Student: What surface does this minibinder cover on its target, an HTH cro/C1-type domain-containing protein from Gammaproteobacteria?

The target sequence is MEALTGGRLTLGETIQAIRQCDEIKQSDFAKKLGVSKSYLCDLEKNRKEVSLKKAVEFAKILEYSEEFFVQLALEDMFERQGLHFELKVSKAA

The starting binder is RKFSKEKIERVKKVGLKHGIMSEELYNVLEKYIGDPEMEDIVYDVIDYVLDRMSEEILEEVEN

Tutor: It covers a largely hydrophobic helical face, edged with charged residues, and a loop stretch near the target's C-terminus. The structures and the changes in binding all come from computer predictions, with no laboratory measurement. Each variant is made from and compared with the best design so far, the reference.

Student: What happens with L25M and M38Y in the binder?

Tutor: The predicted effect is strongly negative. In the reference, binder L25 in helix 2 rests on target V89, and M38 in helix 3 lies against target F78, Q81 and L83. A rigid tyrosine may fit poorly where methionine can bend, but the variant cannot be placed reliably, and either mutation could be responsible.

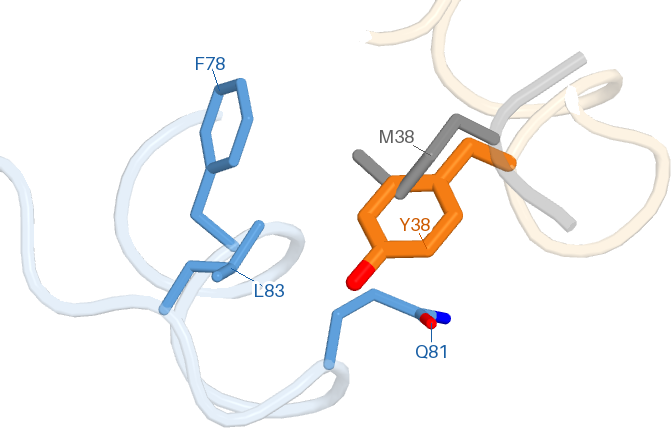
M38Y overlaid on the earlier pose near target F78, Q81 and L83, with the old side chain gray, the new one orange and target residues blue. Throughout, dashed lines are the polar contacts of just the one model drawn; the text goes by what most predictions agree on, which may be fewer bonds.

Student: And G19E with Y48F?

Tutor: The modelled interface deteriorates sharply. Binder G19 sits in a loop grazing target S90 and K91, while Y48 in helix 3 covers target L52, V56, V70 and V89. Losing glycine's flexibility or tyrosine's hydroxyl could matter, but there is no trustworthy pose to settle it.

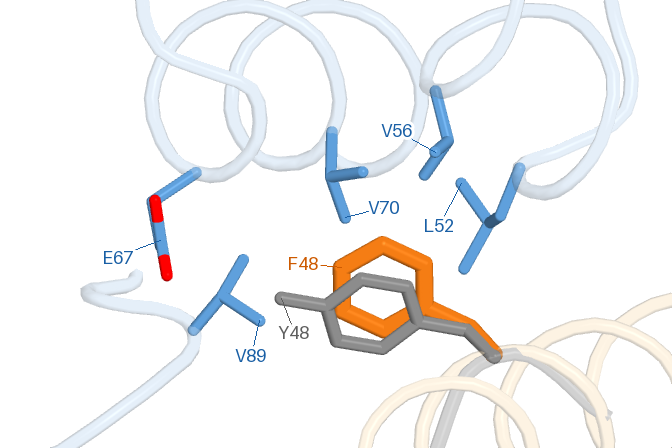
Y48F overlaid on the earlier pose, with target L52, V56, V70 and V89.

Student: What about I20F and D44Q?

Tutor: This pair is predicted to strengthen binding greatly, and it becomes the reference. Binder loop position 20 still only brushes target V89 and S90. Q44 in helix 3, like the aspartate, sits against target S51 and L52 and hydrogen-bonds to the L52 backbone, while binder V45 and Y48 lose their packing there. A neutral amide may be easier to bury than a carboxylate, though the contacts do not explain the gain.

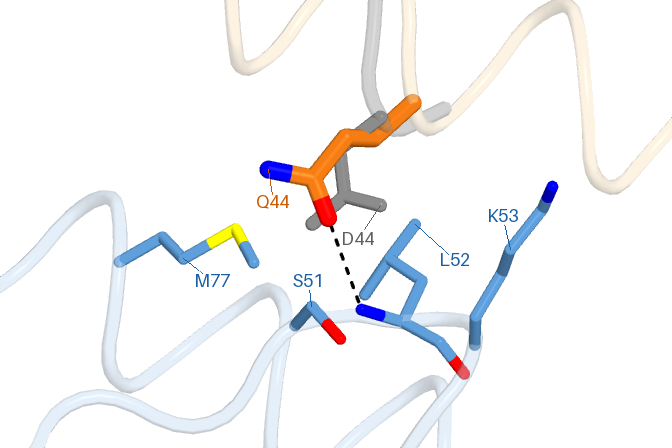
D44Q with target S51, L52, K53 and M77.

Student: How do I41L and Y48I fare?

Tutor: They have a large negative predicted effect. Binder I41 in helix 3 normally meets target M77 and F78, and Y48 meets target V56, V70 and V89. Isoleucine may lack the ring's reach, and leucine branches differently from isoleucine, but the variant's placement is too uncertain to tell.

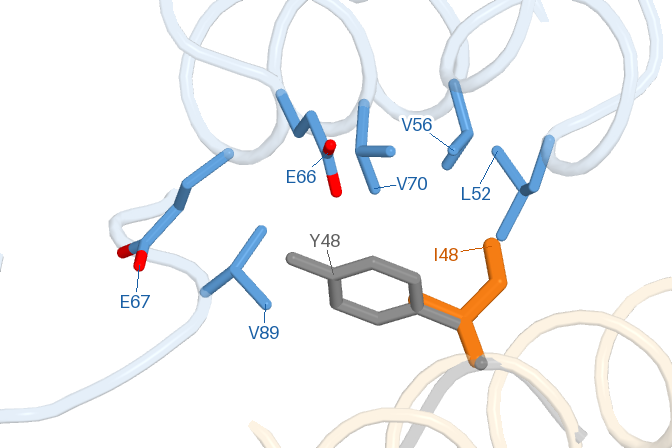
Y48I overlaid on the earlier pose, with target V56, V70 and V89.

Student: Suppose the mutations are M21I and V28I.

Tutor: The modelled interface improves, and both are carried forward. Binder loop position 21 stays at the fringe of target V89, S90 and K91. In helix 2, I28 keeps valine's packing against target F78 and F85 but loses L87. Its extra carbon may fit those aromatic rings better, although no new contact shows it.

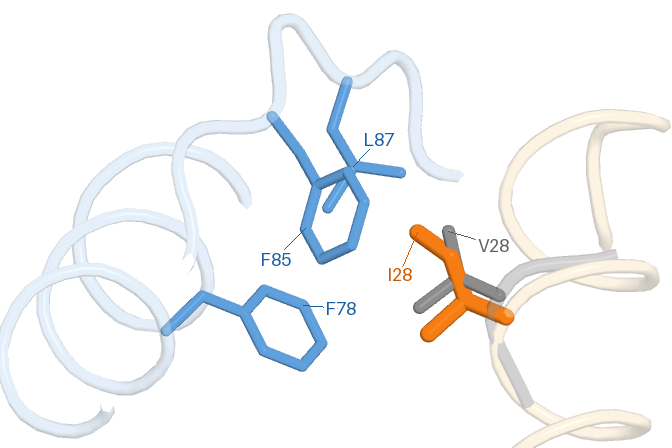
V28I with target F78, F85 and L87.

Student: What do M38I and V45S do?

Tutor: They are predicted to weaken binding greatly. Binder I38 retains target F78, Q81 and L83, but S45 in helix 3 hardly reaches target L74, where valine packed. A small polar side chain probably suits that greasy spot poorly. Binder G19 and S22 also lose their backbone hydrogen bonds with target K91 and V89.

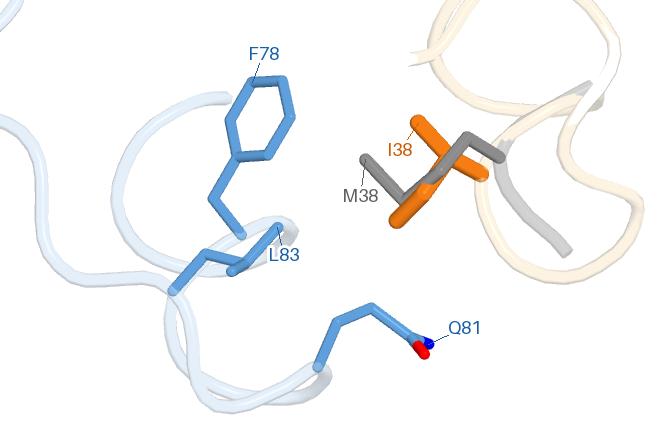
M38I with target F78, Q81 and L83.

Student: And F20L together with Q44R?

Tutor: The predicted effect is strongly negative, with no dependable pose. In the reference, binder F20 is peripheral, while Q44 touches target S51, L52 and now M77, and bonds to the L52 backbone. Arginine's length and positive charge might be unwelcome near target K53, but its effect is not isolated.

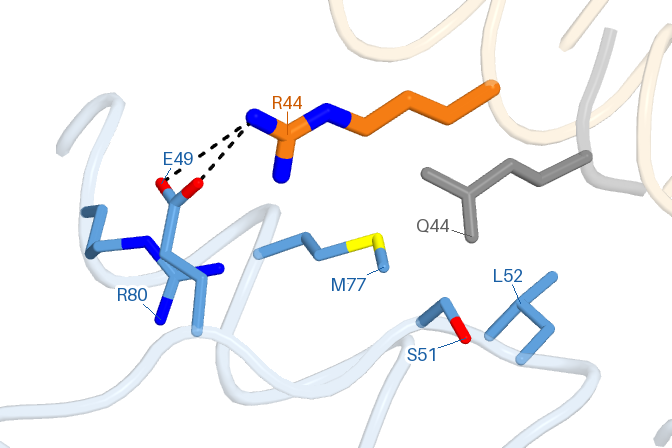
Q44R with target E49, S51, L52, M77 and R80.

Student: What comes of I21M and V45Y?

Tutor: The modelled interface deteriorates badly. Binder M21 loses the light contact isoleucine had, while Y45 reaches target L52 and V70 as well as L74. The binder shifts, gaining packing through L25, I28 and L29, but its loop loses the hydrogen bonds to target K88, V89 and K91. The bulky ring plausibly pushes the binder out of register, at a cost the extra packing cannot repay.

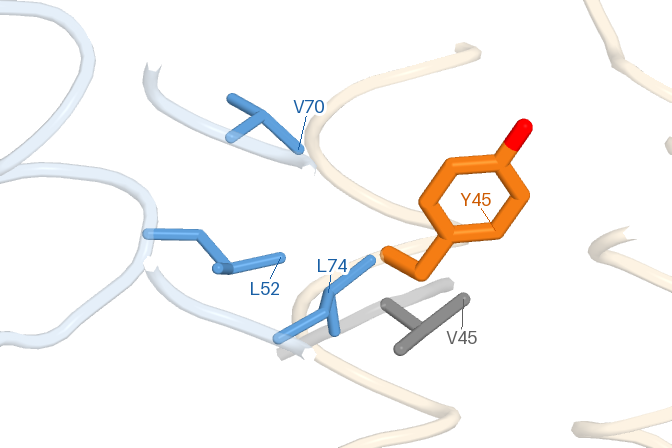
V45Y with target L52, V70 and L74.

Student: How about L16M, F20Y, L25V and Y48R?

Tutor: Binding is predicted to weaken greatly, and the variant has no reliable placement. In the reference, the backbone of binder L16 in helix 1 bonds to target K91, F20 skims the target loop, and L25 and Y48 both meet target V89. Arginine at 48 would put a charge against a valine-rich patch, a reasonable suspect among several.

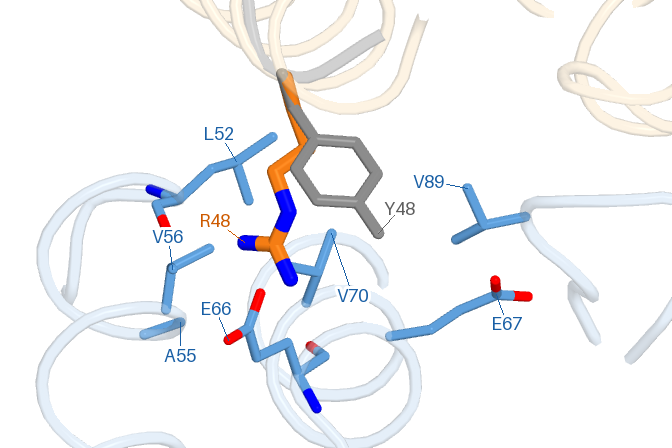
Y48R overlaid on the earlier pose, with target V56, E66, E67, V70 and V89.

Student: What if I21M comes with I28A?

Tutor: The predicted effect is negative. Binder position 21 keeps its glancing contacts, but A28 only grazes target F78 and L87, whereas isoleucine packed against F78 and F85. Alanine seems too short for this patch, even though binder Y32 now reaches target F78.

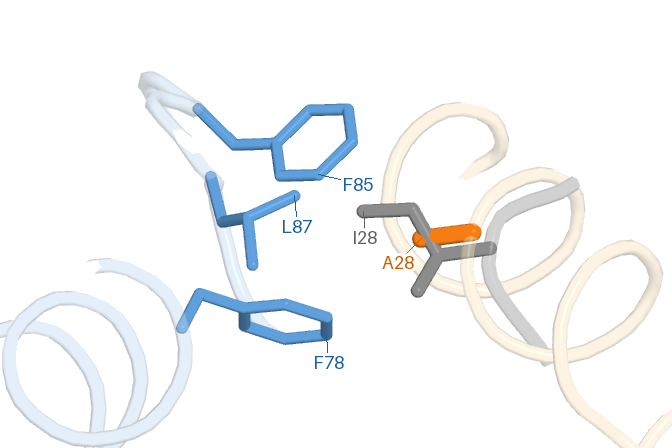
I28A with target F78, F85 and L87.

Student: And L25M with E37K?

Tutor: The modelled interface deteriorates. Binder position 25 trades target V89 for L74, and binder S22 stops packing against target S90. Position 37, in helix 3, scarcely touches target Q81 with either charge. Leucine may support the pairing of the loops better, though the charge reversal could also contribute.

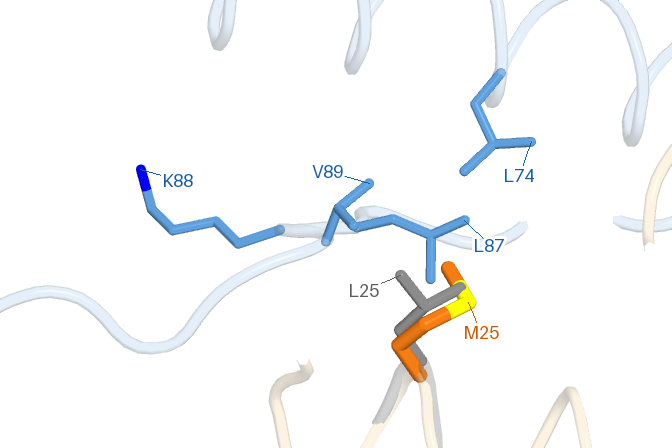
L25M with target L74, L87, K88 and V89.

Student: What follows from L25A and M38I?

Tutor: A large negative effect is predicted. Binder A25 loses target V89, and I38 keeps target Q81 and L83 but loses F78. Binder G19 also loses its bond to target K91, S22 its packing against target S90, and D47 its salt bridge to target K53. Shorter hydrophobic side chains may loosen the interface well beyond their own sites.

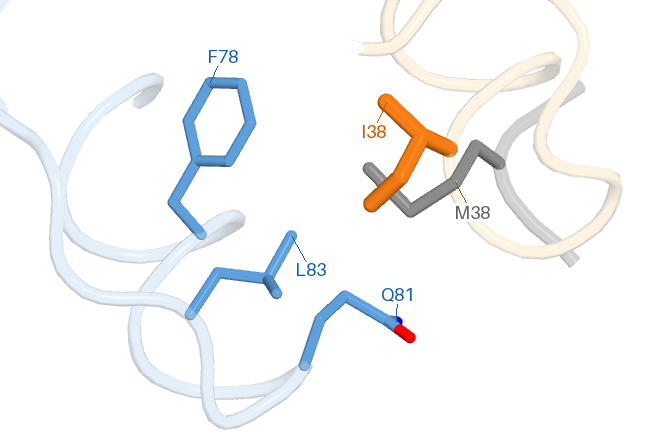
M38I beside target F78, Q81 and L83.

Student: Take E24H, E37T, I41V and R52L.

Tutor: Together they are predicted to weaken binding sharply. Binder H24 in helix 2 keeps target L87 and adds a hydrogen bond to the E86 backbone. T37 remains marginal, and V41 still meets target M77 and F78. The evident loss is the salt bridge from binder R52, in helix 3, to target E66, with leucine making no lasting contact instead. That suggests the charge pair matters.

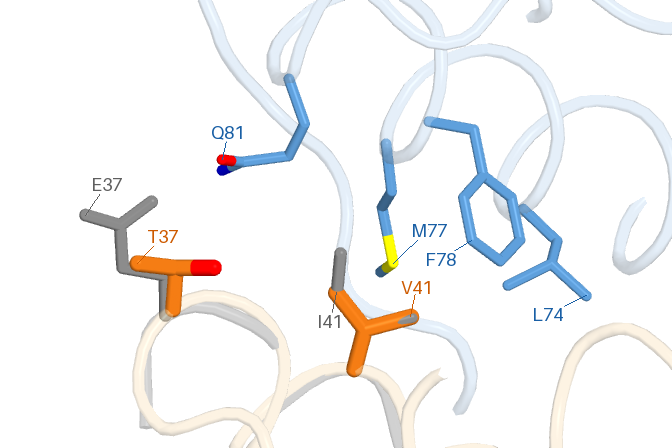
I41V and E37T with target L74, M77, F78 and Q81.

Student: What about I28V and Q44D?

Tutor: The modelled interface deteriorates greatly. Both restore starting residues: binder V28 regains target L87, and D44 keeps the backbone bond to target L52 but loses M77. Binder V45 regains target L52, and binder R52 switches from target E66 to E67. These modest changes hardly explain so large a drop, but it agrees with the earlier gains involving I28 and Q44.

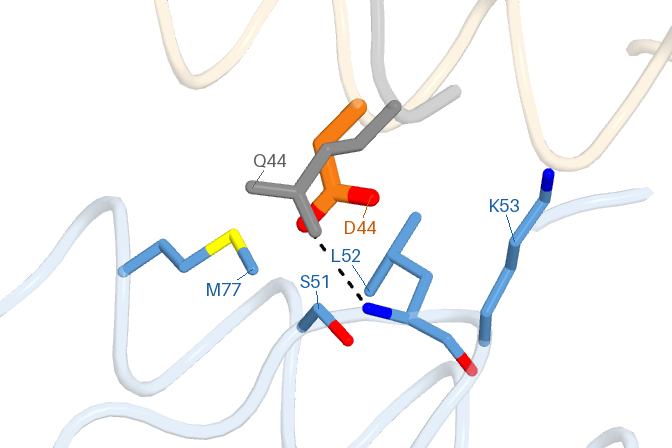
Q44D with target S51, L52, K53 and M77.

Student: How does a variant with G15A, F20I, E24Q and I57E do?

Tutor: The predicted effect is positive, making it the new reference. Binder Q24 keeps glutamate's packing against target L87 and adds hydrogen bonds to the backbone of E86 and K88. An amide can both donate and accept, which may suit that exposed backbone. Binder I20 is as peripheral as phenylalanine was. A15 in helix 1 and E57 in helix 4, like their predecessors, make no persistent target contact, but could help through the fold.

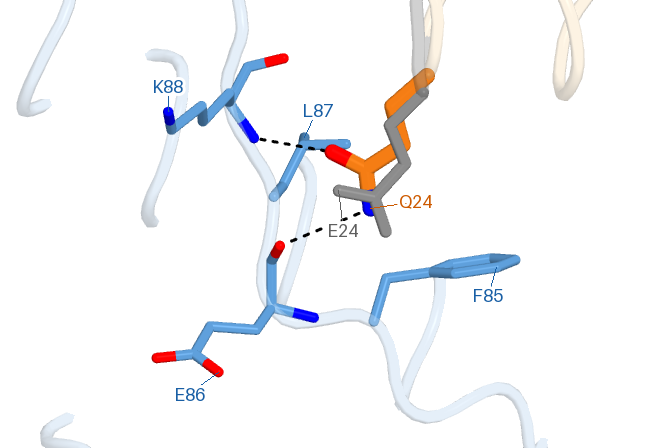
E24Q with target F85, E86, L87 and K88.

Student: And E37H with M38Q?

Tutor: Binding is predicted to weaken considerably. Binder H37 loses a faint contact with target Q81. Q38 hydrogen-bonds to that residue but gives up methionine's packing against target F78, Q81 and L83. The polar bond appears a poor exchange, even with binder L25 and Y32 gaining target L87 and F78, respectively.

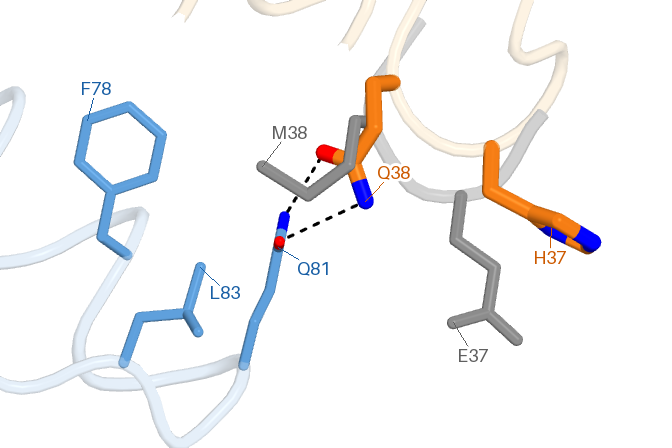
M38Q and E37H with target F78, Q81 and L83.

Student: Which design is best overall?

Tutor: The one carrying G15A, M21I, E24Q, V28I, D44Q and I57E, with position 20 back at isoleucine. Its interface is confidently modelled, and its predicted binding is much stronger than at the start.

Its sequence is RKFSKEKIERVKKVALKHGIISEQLYNILEKYIGDPEMEDIVYQVIDYVLDRMSEEELEEVEN

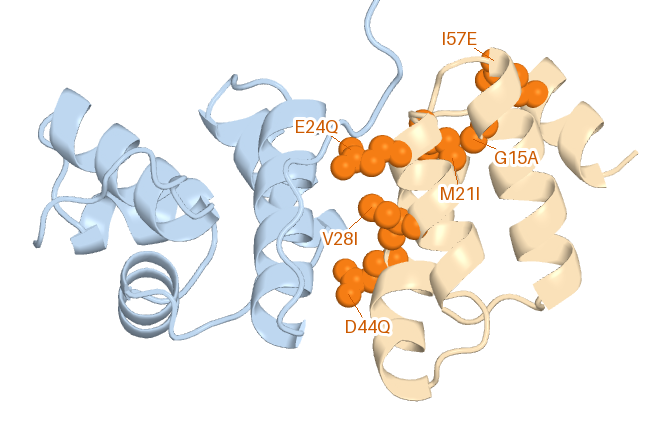
The final complex, with the target pale blue, the binder pale orange and side chains that differ from the start as orange spheres.

Student: So what does this target want from a binder?

Tutor: The predictions favor hydrogen bonds along the target's E86 to K91 stretch, from the backbone of binder L16 and G19, from S22, and from an amide at 24. Beside these, they favor well-sized hydrophobic side chains: binder L25 on target V89, I28 on F78 and F85, Y32 on L83, M38 on F78 and L83, I41 on M77 and F78, V45 on L74, and Y48 on V56 and V70. At the edge, they favor neutral Q44 against the target's L52 backbone, and salt bridges from binder D47 and R52 to target K53 and E66.

Because mutations always come in groups, each preference is an inference. With that caution, the predictions argue against small side chains at binder 25 and 28, replacing M38 or Y48, a polar or bulky residue at 45, a charge at 44, removing R52, and extra packing that costs the loop its hydrogen bonds.